# Interface Determinants of a Nanobody Designed Against a PepSY-like Domain-Containing Protein

## The two chains and the site

Target, a PepSY-like domain-containing protein from *Haliscomenobacter* sp. (possibly one domain of it): MKKMLLSMALCFAMGFVASAQKTPPTAVVSAFTKKFQDVKGLEWGKEKSGEWEAEFKKNGVEMSANFSADGKWLETETGVKFADLPAAVQTALKGKKVTEAAKIVRADGATIYEAEVKNQDLLFDANGKSVSGGKE

Binder, the starting nanobody (VHH): EVQLAESGGGLVEPGGSLRLSCAASGRPISIYAMGWGRQAPGKQRELVATIFGSGDTWYVDSVKGRFTISRDNAKNTVYLQMNSLKPEDTAVYYCNAYVLTGDNFEDTSWGQGTQVTVSS

Backbone model:
């Protein structure tokens, strides 16, 4: 789905992969299992933030979910079709060539929509307003 | 409600093998994630292996390459094949099911447990 998949190229590493410590803590696996069933292709990665990310498919849809090291769910990203984006987001993207789209649901209650345009991820709230950083 | 019964534990020498069974009744297990946990004396129970409805698996690092979780949906049974056993694998082993309760899956049932002892 997203640019995060490009970091997987580092996992081709020269036989040192076993030392990468890509197995999440028990608390993370338990939290994941309580939230998601019938998943396929489950792969784990540890992000620089210290968060654990599960990448998987459910019912043919690409998904990822992030957890803190102590097993707190932080967010879920679900691939969606352009037509499934809110109408306001579709309007904000009018005339752009969208190659991928996703819905991000965060534990704080925020819902963010992501669209890939020319290899850049554009982020919107449900009203079609850009949320391009959220660091403020 | 699902009921779980573990069996297959015993005393084994280091390097030996055991196969644990978890017979489930009450509900079919075919669509639920099932798991094995273990509890050593004086310690908290820890997850050892999980098998999802899809058949995909997860293992804690300390058992990767040595333990294999599997399921037989027709027999409503989950297995844990334990090879190359070490003294630190000594524990009571429990199986569990993640069963839907409302909108969330919860680990609602653990079996009675089966003792595994690896004597050095």

Nothing in this chapter was measured at the bench: the structures and the effects on binding were all computed. Residues were numbered sequentially along each chain as shown.

The site on the target was built from a helix and the loops beside it. The helix contributed Thr26 and the run from Val29 to Lys35; the loops contributed Gln21, Thr23 and Pro24 on one side and the stretch from Phe36 to Leu42 on the other, with Trp44 on a neighbouring strand. The surface was therefore mixed, with greasy side chains (Val29, Phe32, Val39, Leu42) lying among lysines (Lys34, Lys35, Lys40).

In the starting model, binder Phe52, in CDR2, lay against target Phe32, Thr33, Val39 and Leu42. Ser54 and Asp56, also in CDR2, hydrogen-bonded to the backbone of the Val39–Leu42 loop. Tyr98, Phe105 and Asp107 of CDR3 gathered around Lys34, and the CDR1 residue Ala33 made a backbone hydrogen bond to Gln37. Framework residues Leu47, Asp61 and Lys64 held the edge near Thr23 and Thr26. This design served as the first template.

## CDR3 and the Asp56 contacts

The first round carried Gly102→Asp/Asn104→Asp, both in CDR3. Bottom line on the pair: poorer predicted binding, so the template was kept. Neither Gly102 nor Asn104 had held a steady contact with the target, and the variant gave no dependable pose from which new ones could be read. The contacts did not explain the loss.

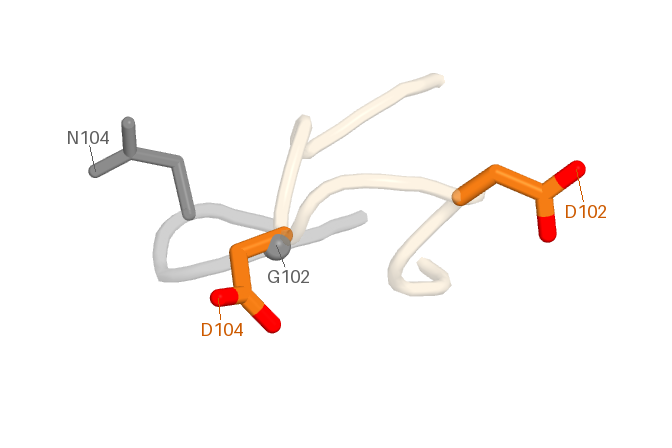
Close-up of Gly102→Asp/Asn104→Asp laid onto the earlier design's pose, with the old side chains in gray, the new ones in orange and no target residue (blue) close enough to be drawn. In every panel, a dashed line is a polar contact in that particular model; only those that persist from model to model count as bonds in the text.

The next round combined Asp56→Thr in CDR2 with Tyr98→His in CDR3. Judged against the template, the pair conferred far weaker predicted binding and was dropped. Asp56 had lain against target Lys40 and bonded through its side chain to the backbone of Gly41 and Leu42, while Tyr98 had rested on Thr33 and Lys34. No reliable pose emerged for the variant. Threonine carries no negative charge to set beside Lys40, which may have contributed, but the round could not separate the two substitutions.

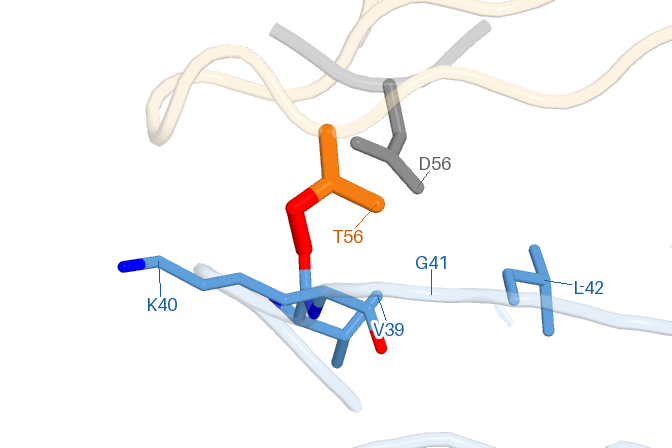
Close-up of Asp56→Thr, with target residues Val39, Lys40, Gly41 and Leu42 drawn.

The same two positions were then changed to Asp56→Asn/Tyr98→Val. This variant showed poorer predicted binding, and the template again stood. The contacts at stake were those of the previous round, and once more the model did not settle on a pose. Asparagine is close to aspartate in size but uncharged, and valine has no aromatic ring; either loss might have mattered, and their shares remained unknown.

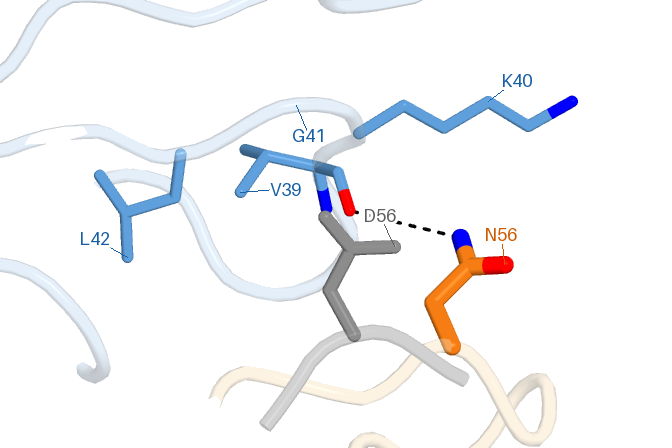
Close-up of Asp56→Asn, with target residues Val39, Lys40, Gly41 and Leu42 drawn.

Two CDR3 positions changed in the following round, Tyr98→Phe/Leu100→Pro. Given this pair, the model would expect binding that was greatly improved, and the variant became the new template. Phe98 kept the contacts with Thr33 and Lys34, added Ser30, and made a backbone hydrogen bond to Gln37. Leu100 had held no steady contact; Pro100 touched Lys34 and Gln37 only lightly. Phenylalanine keeps tyrosine's ring without its polar hydroxyl, which plausibly suited the packing, although the proline's share could not be isolated.

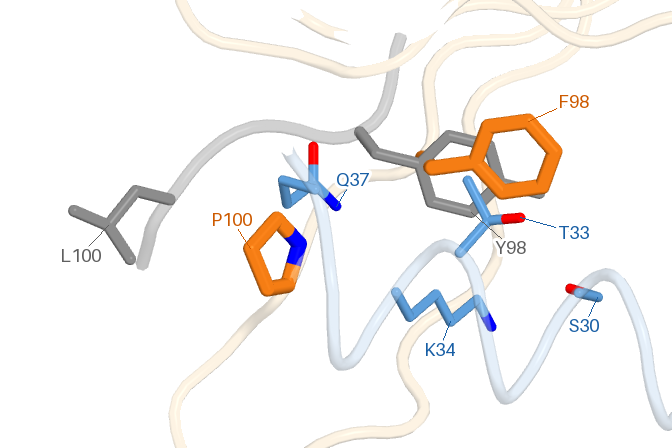
Close-up of Tyr98→Phe/Leu100→Pro, with target residues Ser30, Thr33, Lys34 and Gln37 drawn.

Glu106→Ala, near the end of CDR3, was tested alone. Predicted engagement of the target by this variant waned, and the template was retained. Glu106 had made only slight contact with Lys34, whereas Ala106 packed against Lys34 and Gln37 and formed a backbone-to-backbone hydrogen bond with Lys34. Asp61 also gained packing on Thr23. Against these gains, Ala33 and Phe98 both lost their backbone hydrogen bonds to Gln37. Removing a negative charge from the neighbourhood of Lys34 may have added to the cost.

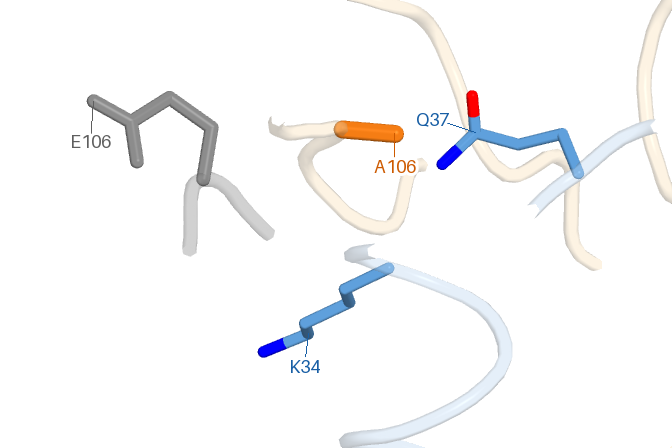
Close-up of Glu106→Ala, with the old binder laid onto the new pose and target residues Lys34 and Gln37 drawn.

## The Phe52 pocket and Ser54

The next round paired two CDR2 substitutions, Phe52→Leu/Ser54→Thr. Bottom line on the pair: far poorer predicted binding, and no change to the template. In that template Phe52 packed against Phe32, Thr33, Gln37, Val39 and Leu42. Ser54 made a backbone hydrogen bond to Asp38, bonded through its side chain to the backbone of Val39, and rested on Lys40. None of this could be traced in the variant, whose pose was unreliable. Leucine is smaller than phenylalanine and lacks its ring, so it may have filled the pocket less well; the effect of threonine was not separable.

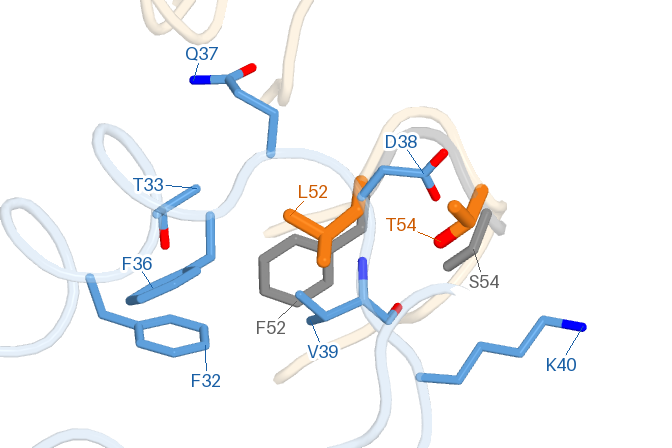
Close-up of Phe52→Leu/Ser54→Thr laid onto the earlier design's pose, with target residues Phe32, Thr33, Phe36, Gln37, Asp38, Val39 and Lys40 drawn.

Thr50→Phe/Phe52→Ile followed, again in CDR2. Judged against the template, this pair conferred much weaker predicted binding and was set aside. Thr50 had only grazed Val29 and Thr33, while Phe52 had filled the pocket described above. The variant yielded no trustworthy pose. Isoleucine is greasy but not aromatic, which might have weakened the packing, though the bulk added at position 50 could equally have been to blame.

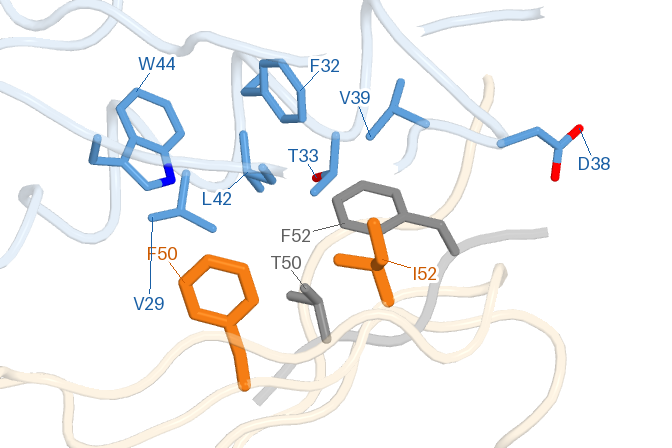
Close-up of Thr50→Phe/Phe52→Ile, with target residues Val29, Phe32, Thr33, Asp38, Val39, Leu42 and Trp44 drawn.

Ser54→Pro was then tried by itself. The variant showed far poorer predicted binding, and the template stayed in place. Here the loss belonged to a single position, the one bonded to both Asp38 and Val39 and resting on Lys40. No clear pose was recovered. Proline has no hydroxyl, so its side chain could not have replaced serine's hydrogen bond to the Val39 backbone, a likely part of the loss.

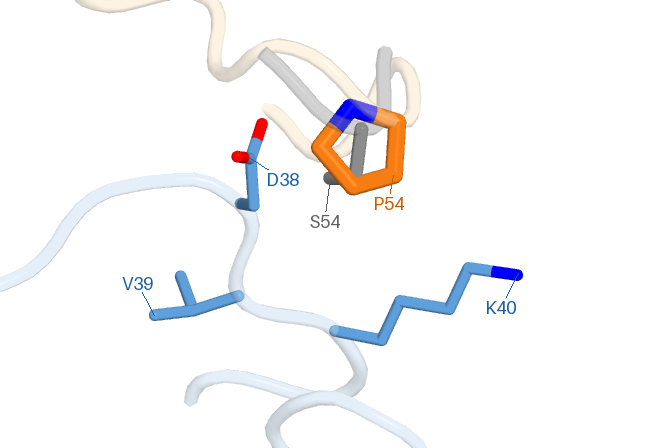
Close-up of Ser54→Pro, with target residues Asp38, Val39 and Lys40 drawn.

The following round joined Phe52→Gln in CDR2 to Asp107→Gln in CDR3. Given this pair, the model would expect binding that was severely diminished, and the template was kept. Phe52 had its full set of pocket contacts to lose; Asp107, which had formed a salt bridge with Lys34 in the starting design, only brushed against that lysine in the current template. The new pose was too uncertain to read. A polar amide is a poor match for a pocket lined by Phe32, Val39 and Leu42, which probably contributed, but the loss of charge at position 107 came with it.

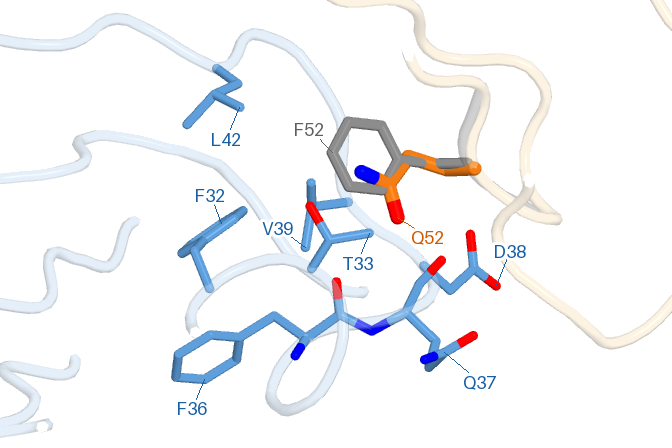
Close-up of Phe52→Gln laid onto the earlier design's pose, with target residues Phe32, Thr33, Phe36, Gln37, Asp38, Val39 and Leu42 drawn.

Phe52→Arg/Pro100→Thr came next, touching CDR2 and CDR3. Predicted engagement of the target by this variant fell away sharply, and the template was unchanged. The aromatic packing of Phe52 and the light touch of Pro100 on Lys34 and Gln37 were both put at risk, and no convincing pose replaced them. Arginine would have brought a positive charge into a largely greasy pocket, a plausible reason for the loss, although the threonine's effect was untested on its own.

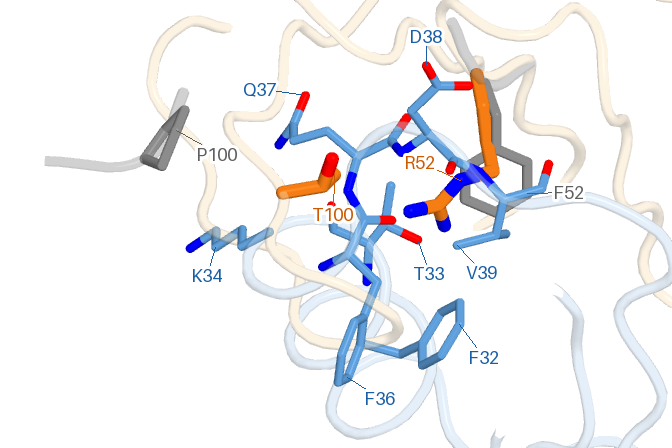
Close-up of Phe52→Arg/Pro100→Thr laid onto the earlier design's pose, with target residues Phe32, Thr33, Lys34, Phe36, Gln37, Asp38 and Val39 drawn.

## Contacts with Lys34 and Gln37

Attention returned to the end of CDR3 with Phe105→Ser/Thr108→Asp. Bottom line on the pair: improved predicted binding, and a new template. Phe105 and Thr108 had each made only slight contact with Lys34. Ser105 held no steady contact, but Asp108 formed a salt bridge with Lys34, and Thr101 gained a backbone-to-backbone hydrogen bond with the same residue. Opposite charges meeting at Lys34 offered a likely reason for the gain, though the serine's contribution was not isolated.

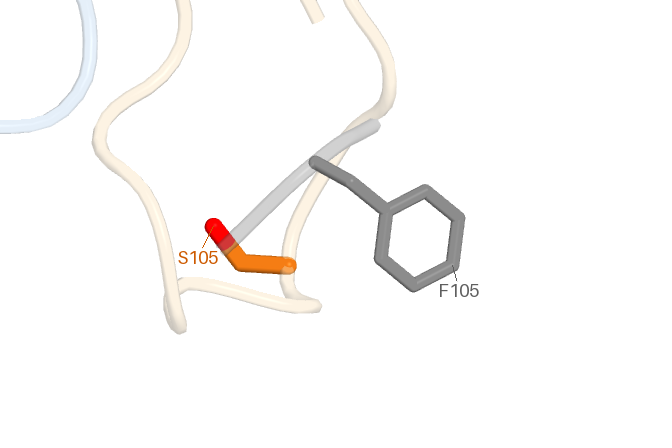
Close-up of Phe105→Ser, with the old binder laid onto the new pose and no target residue close enough to be drawn.

Phe52→Trp was tested alone. Judged against the template, it conferred far weaker predicted binding and was not carried forward. Trp52 kept every packing contact of Phe52 and added a side-chain hydrogen bond to the backbone of Phe36. Elsewhere, however, Ala33 lost its packing on Gln37, and Gly53 lost a backbone-to-backbone hydrogen bond with that residue. Tryptophan's greater bulk may have disturbed these neighbours.

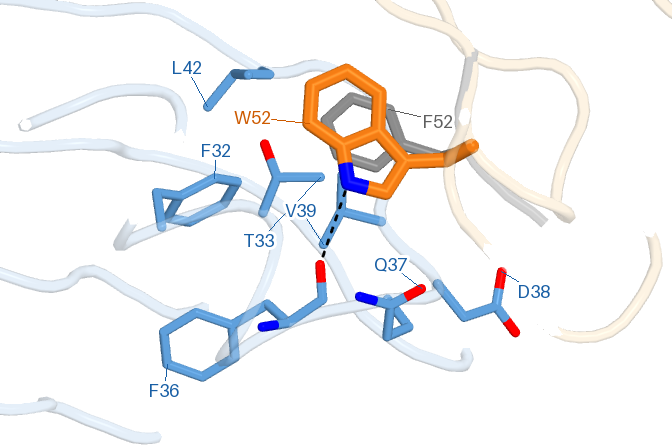
Close-up of Phe52→Trp, with target residues Phe32, Thr33, Phe36, Gln37, Asp38, Val39 and Leu42 drawn.

The CDR1 position was examined next, with Ala33→Arg. This variant showed far poorer predicted binding, leaving the template as it was. Ala33 had packed on Gln37 and made a backbone hydrogen bond to it; with arginine, the interface could not be modelled with confidence. A long, charged side chain was probably too large for a place that had held a small one.

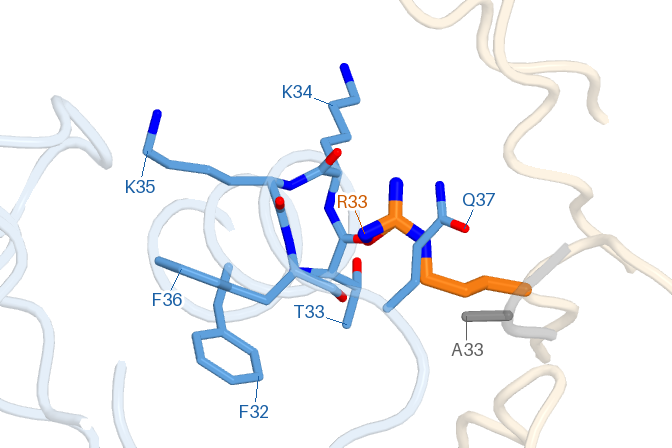
Close-up of Ala33→Arg, with target residues Phe32, Thr33, Lys34, Lys35, Phe36 and Gln37 drawn.

Thr50→His in CDR2 and Phe98→Asn in CDR3 were then combined. Given this pair, the model would expect binding that was greatly diminished, and the template remained. Thr50 had made only slight contact with Val29 and Thr33. Phe98 had packed on Ser30, Thr33 and Lys34 while its backbone bonded to Gln37. The variant's pose was not dependable. Asparagine supplies neither ring nor greasy surface, which may explain part of the loss, but histidine's part was unresolved.

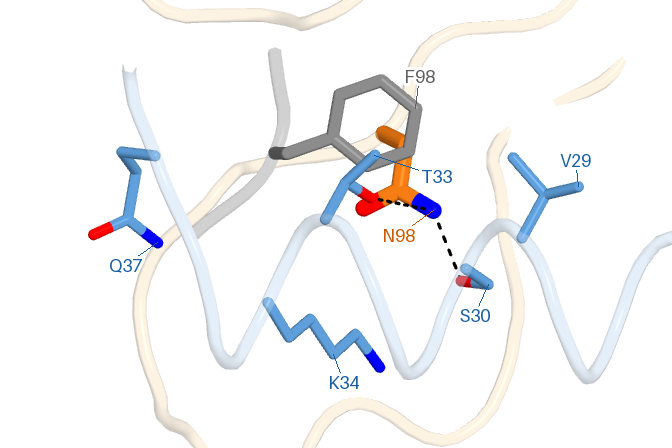
Close-up of Phe98→Asn, with target residues Val29, Ser30, Thr33, Lys34 and Gln37 drawn.

## The CDR2 edge from Asp38 to Leu42

Gly53→Arg was a single substitution in CDR2. Predicted engagement of the target by this variant intensified, and it became the template. Arg53 preserved the backbone-to-backbone hydrogen bond with Gln37 that Gly53 had made, and its side chain packed on Gln37 and Asp38. A positive charge beside the target's aspartate was a reasonable explanation, although the model showed packing there and no defined salt bridge.

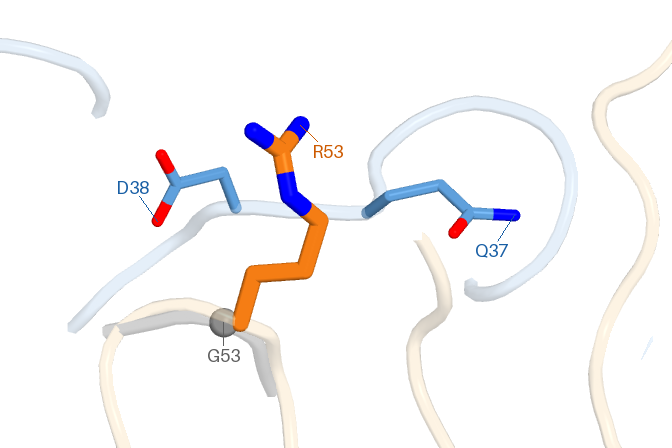
Close-up of Gly53→Arg, with target residues Gln37 and Asp38 drawn.

The next round paired Asp56→Glu in CDR2 with Pro100→Leu in CDR3. Bottom line on the pair: far poorer predicted binding, so the template held. Glu56 nevertheless kept the packing on Lys40 and the side-chain hydrogen bond to the backbone of Gly41, and added packing on Val39. Leu100 packed on Gln37, where Pro100 had only lightly touched Lys34 and Gln37. The contacts did not account for so large a drop, and neither substitution could be singled out.

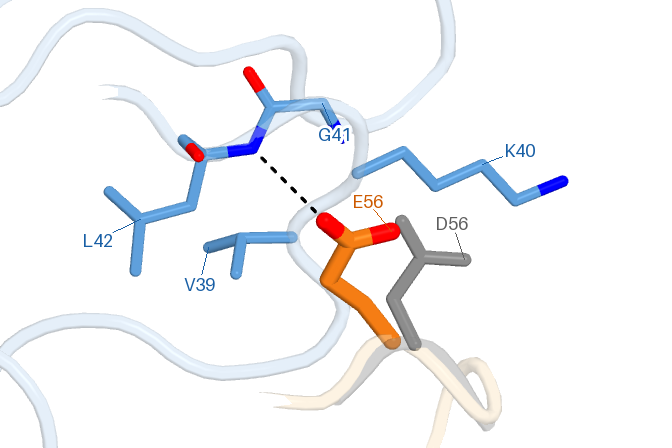
Close-up of Asp56→Glu, with target residues Val39, Lys40, Gly41 and Leu42 drawn.

Phe52→Leu/Ser54→Ala revisited the pocket and its neighbour. Judged against the template, the pair conferred far weaker predicted binding and was rejected. Leu52 made only slight contacts with Phe32, Thr33, Phe36, Gln37 and Val39. Ala54 still rested on Lys40 but lost both hydrogen bonds, to Asp38 and to the Val39 backbone. Asp56 gained a side-chain bond to the backbone of Leu42, and Trp58 exchanged packing on Leu42 for packing on Pro24; Leu47 lost its packing on Ser30. Leucine's smaller, non-aromatic side chain was consistent with the thinner pocket contacts, but the alanine came with it.

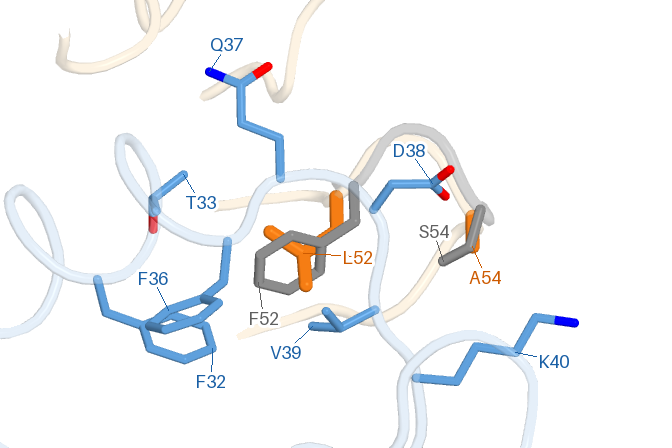
Close-up of Phe52→Leu/Ser54→Ala, with target residues Phe32, Thr33, Phe36, Gln37, Asp38, Val39 and Lys40 drawn.

## The final interface and what the target favored

The best design overall was the Gly53→Arg variant, which also carried Tyr98→Phe, Leu100→Pro, Phe105→Ser and Thr108→Asp. Its binding was predicted to be far better than that of the starting nanobody, with a confidently modelled interface.

Final binder sequence: EVQLAESGGGLVEPGGSLRLSCAASGRPISIYAMGWGRQAPGKQRELVATIFRSGDTWYVDSVKGRFTISRDNAKNTVYLQMNSLKPEDTAVYYCNAFVPTGDNSEDDSWGQGTQVTVSS

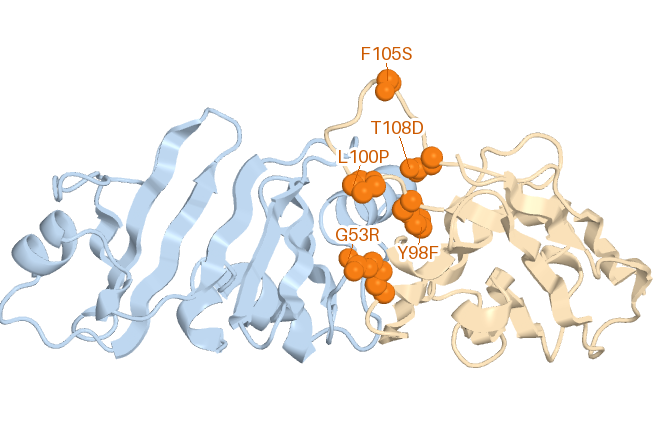
The whole final complex, with the target in pale blue, the binder in pale orange and the side chains that differ from the start shown as orange spheres.

The predictions favored a phenylalanine at binder position 52, set among target Phe32, Thr33, Gln37, Val39 and Leu42. Tryptophan failed there on its own; leucine, isoleucine, glutamine and arginine failed only in company, so their individual costs stayed uncertain. Beside it, Ser54 was best left alone: proline alone was strongly disfavored, and threonine and alanine fared badly alongside changes at Phe52.

Position 98 appeared to want a greasy aromatic ring against Ser30, Thr33 and Lys34. Phenylalanine arrived with a large gain, while histidine, valine and asparagine accompanied losses, always with a second substitution. Lys34 favored a negative partner, as Asp108 suggested, and losing Glu106 was unfavorable. Near Asp38, arginine at position 53 was favored, whereas at position 33, against Gln37, the small alanine was preferred to arginine.

Asp56 was best kept beside Lys40 and Gly41, since threonine, asparagine and even glutamate appeared only in weaker variants, though never alone. For this target, the predictions favored a compact aromatic core, charges matched to Lys34 and Asp38, and an undisturbed hydrogen-bonding edge along Asp38 to Gly41. They advised against bulk at position 33 and against polar or oversized replacements for Phe52.